User: This site on the OmdA domain containing protein from Bacillales mixes lysines and arginines with a few acids and some exposed hydrophobic side chains. How can a binder cover it and repay the cost of stripping water from those charges?

The target is: MVETSDPVGFIDFTDAADWESWLASHHDRREEVWLRIAKKDSGKVSVTISEALDVALSYGWIDSHRKAFNEAYYLQRYSPRRSKSPWSMVNVRKAEKLMETGRMKAPGYAEIHRAQGDGRWEAAYESQKSATIPQDLIAAFEVHEQAKQAFSQLDKTSQYAILLPLLKATSAKSRTVQLQKAITRLETIR

The starting minibinder, of 63 residues, is: MKFTKKDKKDLEVFKKELKEAKKDGASEEELEDIHDDAMKHVFDDLDDDLFEKASEILYDVIN

A model of the two together, with the target as the first chain:
Amino acid sequence: MVETSDPVGFIDFTDAADWESWLASHHDRREEVWLRIAKKDSGKVSVTISEALDVALSYGWIDSHRKAFNEAYYLQRYSPRRSKSPWSMVNVRKAEKLMETGRMKAPGYAEIHRAQGDGRWEAAYESQKSATIPQDLIAAFEVHEQAKQAFSQLDKTSQYAILLPLLKATSAKSRTVQLQKAITRLETIR
Amino acid sequence: MKFTKKDKKDLEVFKKELKEAKKDGASEEELEDIHDDAMKHVFDDLDDDLFEKASEILYDVIN
Repeated sequence: MVETSDPVGFIDFTDAADWESWLASHHDRREEVWLRIAKKDSGKVSVTISEALDVALSYGWIDSHRKAFNEAYYLQRYSPRRSKSPWSMVNVRKAEKLMETGRMKAPGYAEIHRAQGDGRWEAAYESQKSATIPQDLIAAFEVHEQAKQAFSQLDKTSQYAILLPLLKATSAKSRTVQLQKAITRLETIR
Repeated sequence: MKFTKKDKKDLEVFKKELKEAKKDGASEEELEDIHDDAMKHVFDDLDDDLFEKASEILYDVIN
């Protein structure tokens, strides 16, 4: 383990096996870790960003914040998935692959089972490229013409940002609240 | 290495989302979820240098 006087400490791993060995020993005792990962075409060696995520997901961990380090490396944060964290469809597909190939570990299964039990797995949301306007929002637009007009004039990314909280709702009550918030936001853009 | 016009516009969209959520009292975890959604579903095709810059730009809004 490499320690620095910088507030953000990091660890170097040259391959996925060493990263996995560390995570197997620490996944239930650490709240985060920063990996120093070699940039593409830097000529340096480290575990790859793709390999690091596969290992993290296998242990119920997930990536988040990325920070600059220098011209050859960046720092990537990994931490345990939070108990109520929504699941993206991208990560569901990655986790399914890990299960099919025998790579998913007990802590990873435990996180998946929690998400299956509280509806987050079935409610997994699509990326911008695959997302469609939900039927309940379409219906709301029929009686909220101002919101419909505002939404239609937004670019794709702005539309996706409006949709995200709605797509991530896991209960009928939460869905209704998020629908009302979306309409209110759209009507205040004017 | 530079952000495109589209990248800059997309960054402004999510900076605004984060600022609005902060004003509405969103928790640090909720703000991190917005950052993560942007990075994973909007900025996923950026090269390494630009991806790290985008992540830092959005995280600076959270802090």

Reply: In general, buried polar groups need partners, and nonpolar surfaces need a close fit. Every structure and binding effect described here is computed, not measured. Each candidate carries one binder mutation and is compared with the template, the best design so far.

User: What does Glu56Ile do in helix 3?

Reply: It comes out far behind in the prediction. Glu56 rests against target Lys67 and hydrogen-bonds to the backbone of target Ala68. Isoleucine's side chain cannot make that bond, which may matter, but the candidate has no reliable placement to inspect.

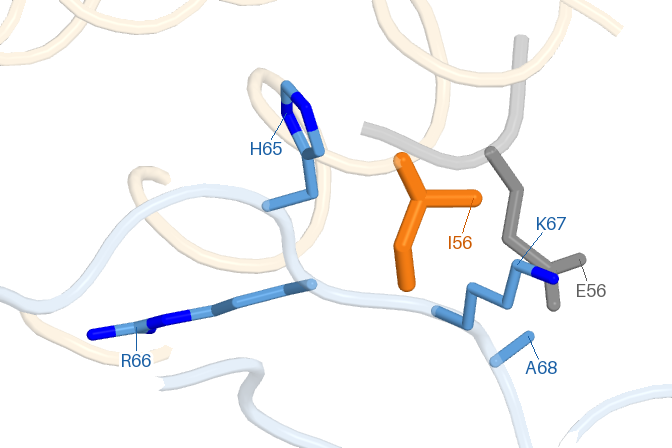
Glu56Ile near target Lys67 and Ala68, with the old side chain gray, the new one orange and target residues blue. These views use one predicted model apiece and draw its polar contacts as dashes; some don't hold up in repeat predictions, and the text doesn't count them.

User: And Phe14Trp, in helix 1?

Reply: This is expected to be a much stronger binder, and it becomes the template. Phenylalanine touches target Thr157, Ala161 and Leu164. Tryptophan stays on that patch, reaches target Tyr160 and hydrogen-bonds to Thr157, so its larger ring and NH group probably both help. Binder His41 also gains hydrogen bonds to target Ser127 and Gln128.

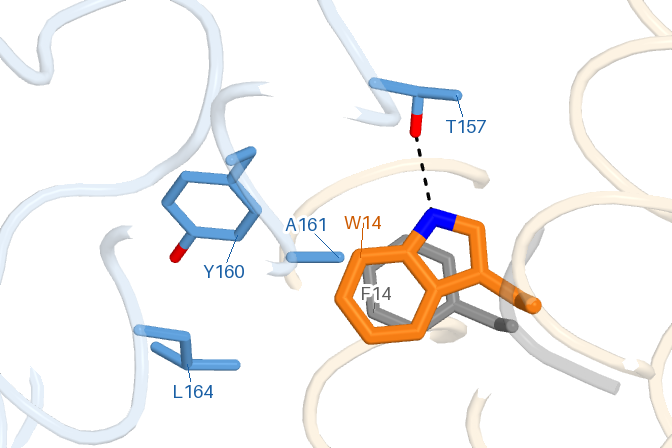
Phe14Trp with target Thr157, Tyr160, Ala161 and Leu164.

User: What about Asp33Glu, in helix 2?

Reply: It comes out about level in the prediction, so Asp33 stays. The longer acid trades a salt bridge with target Arg82 for one with target Lys168, apparently an even exchange.

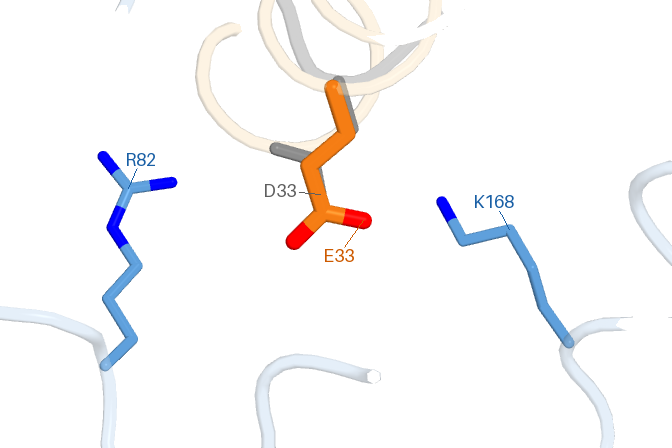
Asp33Glu with target Arg82 and Lys168.

User: How does Asp37Lys fare, a turn further along?

Reply: A much weaker binder is expected. Asp37 hydrogen-bonds to target Tyr125, touches target Leu164 and forms a salt bridge with target Lys168. Lysine plausibly repels Lys168, though the modelled complex is too uncertain to show its contacts.

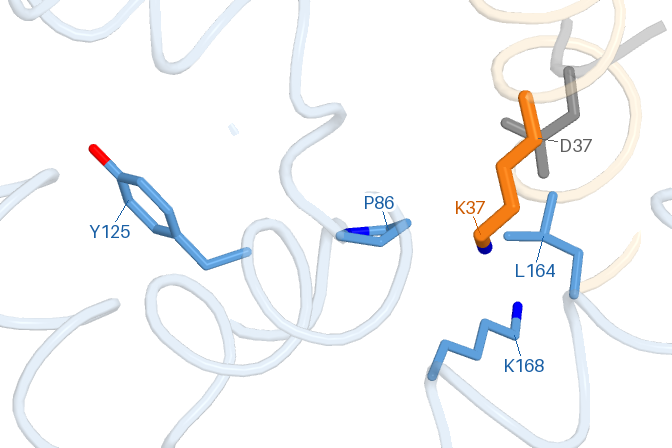
Asp37Lys with target Pro86, Tyr125, Leu164 and Lys168.

User: What happens with Glu32Ser, also in helix 2?

Reply: It comes out ahead in the prediction and is carried forward. Neither the template's glutamate nor the serine keeps a consistent contact with the target, so the contacts do not explain the gain.

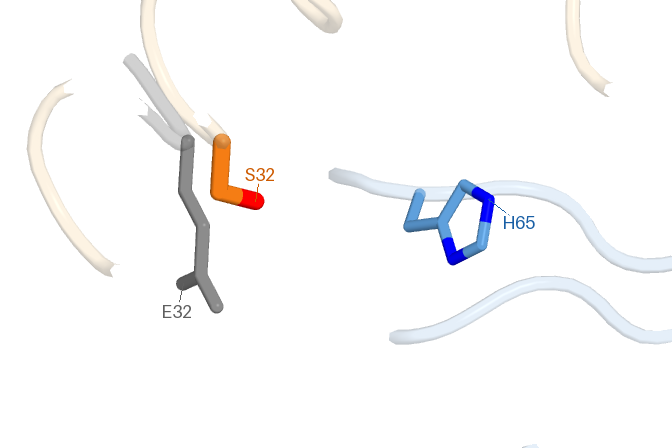
Glu32Ser near target His65.

User: And Lys40Met, in the same binder helix?

Reply: That candidate falls far behind in the prediction. The lysine forms a salt bridge with target Asp63 and hydrogen-bonds to its backbone. Methionine only grazes target Asp63 and Asn91, and the binder shifts, losing polar contacts elsewhere. The charge pair seems to help hold it in register.

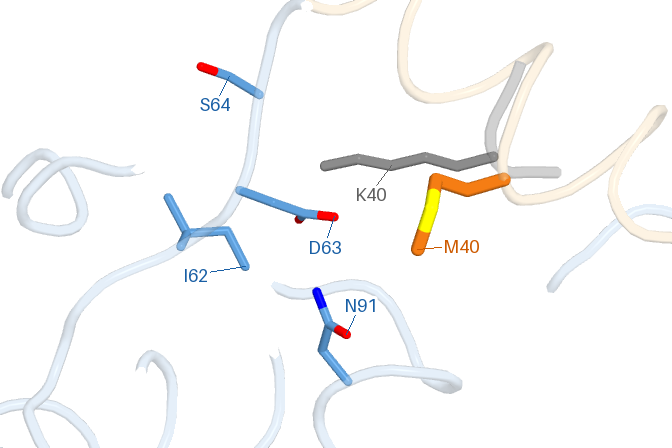
Binder Lys40Met with target Ile62, Asp63, Ser64 and Asn91.

User: What does Glu29Lys do, early in helix 2?

Reply: It is expected to be a much weaker binder. Glu29 lies against target Arg82 in a salt bridge, whereas lysine hardly reaches that arginine. Replacing an attractive pair with like charges is the likely cost.

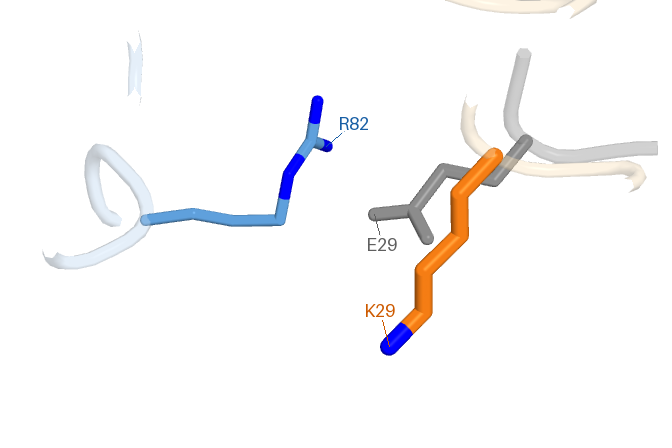
Glu29Lys beside target Arg82.

User: How about Phe51Glu, in helix 3?

Reply: It comes out behind in the prediction. The ring lies against target Arg66, and glutamate replaces that contact with a salt bridge. Meanwhile, hydrogen bonds from binder His41 and Asp48 to the target disappear. The new charge pair apparently cannot make up for these losses.

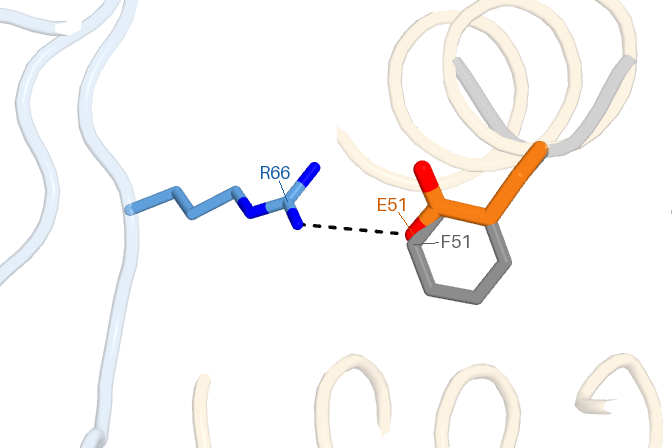
Phe51Glu beside target Arg66, with the old binder laid onto the new pose.

User: What about Asp37Leu?

Reply: The prediction puts it far behind. Leucine touches target Pro86, Ser88 and Leu164, but gives up aspartate's bonds to target Tyr125 and Lys168. Nonpolar contact seems a poor substitute, even with binder Asp33 now pairing with Lys168.

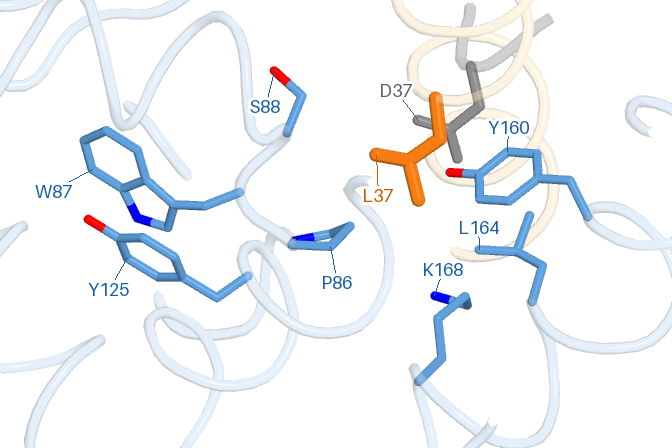
Asp37Leu among target Pro86, Ser88, Tyr125, Leu164 and Lys168.

User: And Asp37Met?

Reply: This too is expected to be a much weaker binder. Flexible methionine fits against target Pro86, Tyr125, Leu164 and Lys168 without aspartate's hydrogen bond or salt bridge, suggesting that filling the space is not enough.

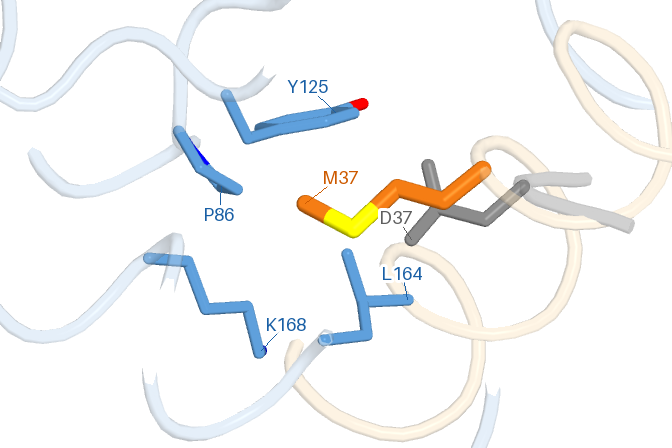
Asp37Met with target Pro86, Tyr125, Leu164 and Lys168.

User: How does Ser55Asp do, in helix 3?

Reply: It comes out ahead in the prediction and becomes the template, keeping Trp14 and Ser32. Serine only brushes target His65 and Arg66. Aspartate hydrogen-bonds to His65 and the backbone of Arg66, and settles against that arginine. Its longer reach and negative charge probably suit this basic strand.

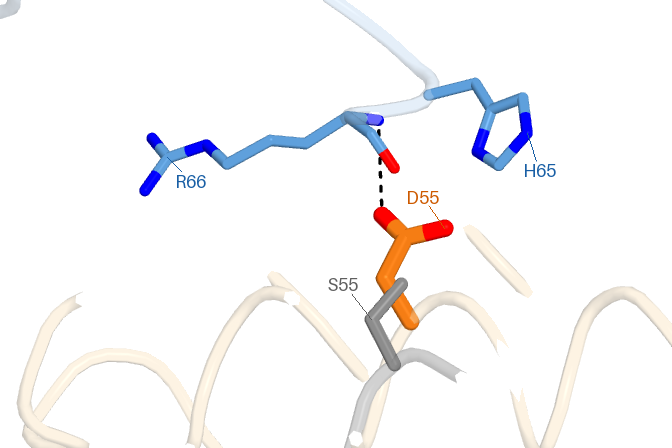
Ser55Asp with target His65 and Arg66.

User: What does Val42Leu do, in helix 2?

Reply: A much weaker binder is expected. Valine nestles against target Gln128 and Tyr160. Leucine may be too long for that space, but this is a guess, since the candidate cannot be placed on the target with any certainty.

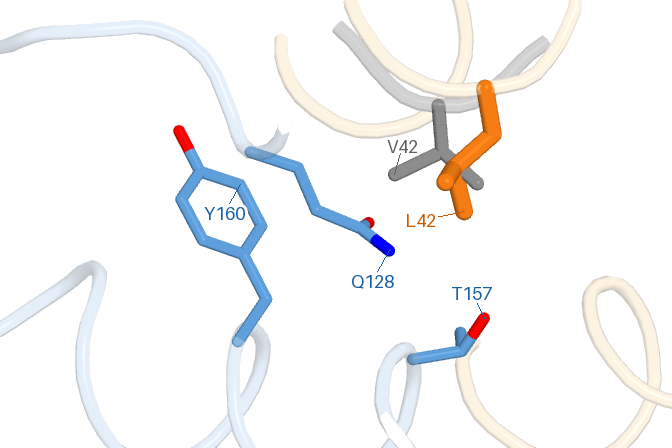
Val42Leu with target Gln128, Thr157 and Tyr160.

User: And Glu29Arg?

Reply: It lands behind in the prediction. Like glutamate, arginine touches target Arg82, but it brings positive charges close together, which is probably unfavorable. Binder Asp48 also loses its contacts with target Arg66 and Tyr74.

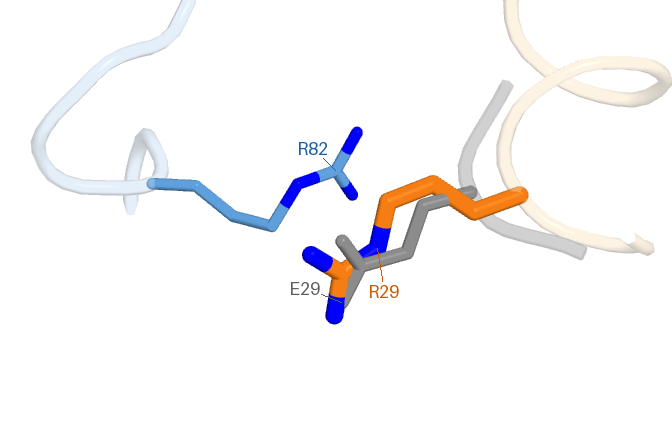
Glu29Arg beside target Arg82.

User: What happens with Asp37Ser?

Reply: It comes out far behind in the prediction. Serine hydrogen-bonds to target Lys168, but the salt bridge and the contacts with target Tyr125 and Leu164 are gone. Taken with lysine, leucine and methionine, this suggests that the position needs a carboxylate able to engage Tyr125 and Lys168 together.

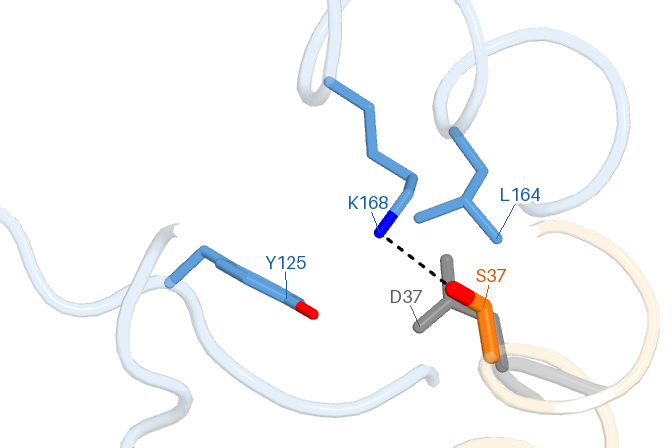
Asp37Ser with target Tyr125, Leu164 and Lys168.

User: How about Tyr59Gly, in helix 3?

Reply: This is expected to be a weaker binder. Tyrosine leans on target His65, while glycine makes no lasting contact. Losing the ring may be the cause, and glycine can also loosen a helix.

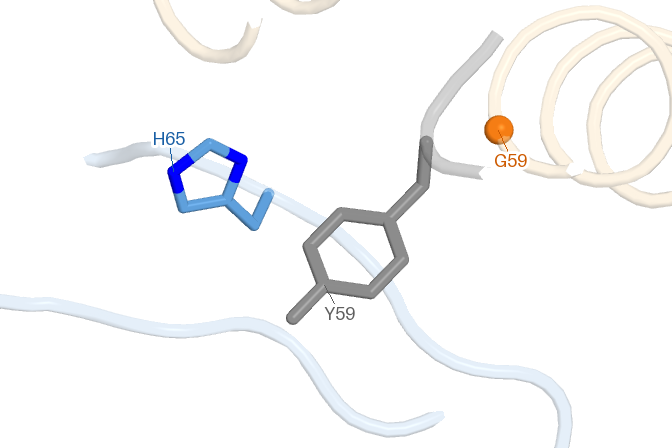
Tyr59Gly beside target His65.

User: And Glu52Arg, in the same helix?

Reply: It trails far behind in the prediction. Glu52 forms a salt bridge with target Lys39 and touches target Ala68. Arginine merely skims target Ala38, Lys39, Lys40 and Thr48, plausibly repelled by the lysines. The binder shifts, and its helix 2 loses contacts with target Arg82 and a hydrogen bond to target Tyr125.

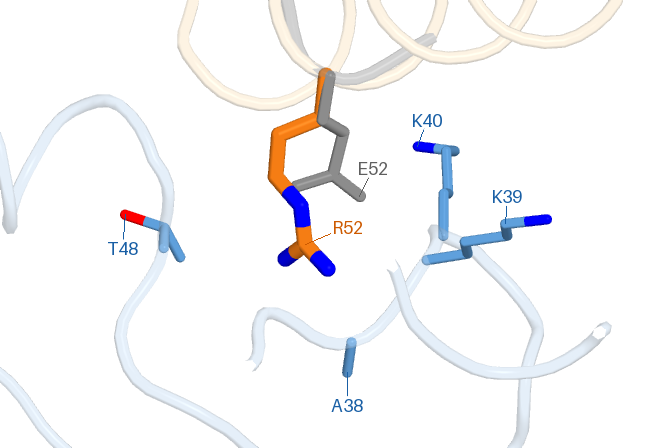
Glu52Arg near target Ala38, Lys39, Lys40 and Thr48, with the old binder laid onto the new pose.

User: Which design is best overall?

Reply: The one combining Phe14Trp, Glu32Ser and Ser55Asp. It is expected to be a much stronger binder than the starting design, and its interface is modelled with confidence.

Its sequence is: MKFTKKDKKDLEVWKKELKEAKKDGASEEELSDIHDDAMKHVFDDLDDDLFEKADEILYDVIN

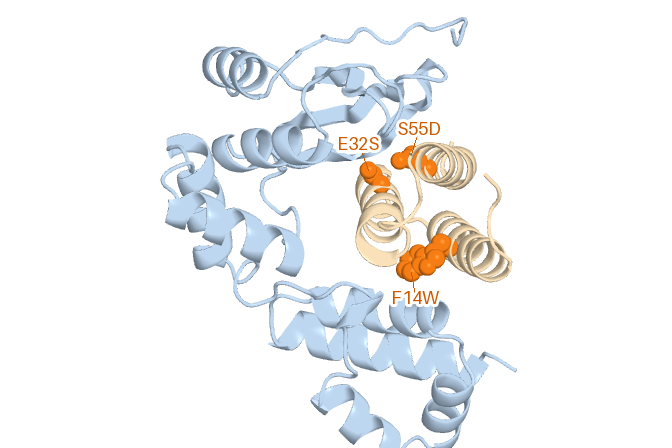
The whole final complex, with the target pale blue, the binder pale orange and the side chains of Phe14Trp, Glu32Ser and Ser55Asp as orange spheres.

User: So what does this target want from a binder?

Reply: The predictions favor acids facing its basic residues: binder Asp37 at target Tyr125 and Lys168, Glu52 at target Lys39, Glu29 at target Arg82, and Asp55 at target His65 and Arg66. Binder Lys40 supplies the opposite charge for target Asp63.

They also favor well-fitted rings and nonpolar groups: binder Trp14 on the target helix from Thr157 to Leu164, compact Val42 at target Tyr160, Phe51 at target Arg66 and Tyr59 at target His65. Binder position 33 accepts either acid, position 32 prefers serine to glutamate for unclear reasons, and position 56 prefers glutamate to isoleucine.

They argue against positive charges at binder positions 29, 37 and 52, uncharged replacements for binder Asp37 or Lys40, leucine at 42, and removing the rings at 51 or 59, even where a salt bridge is gained in return.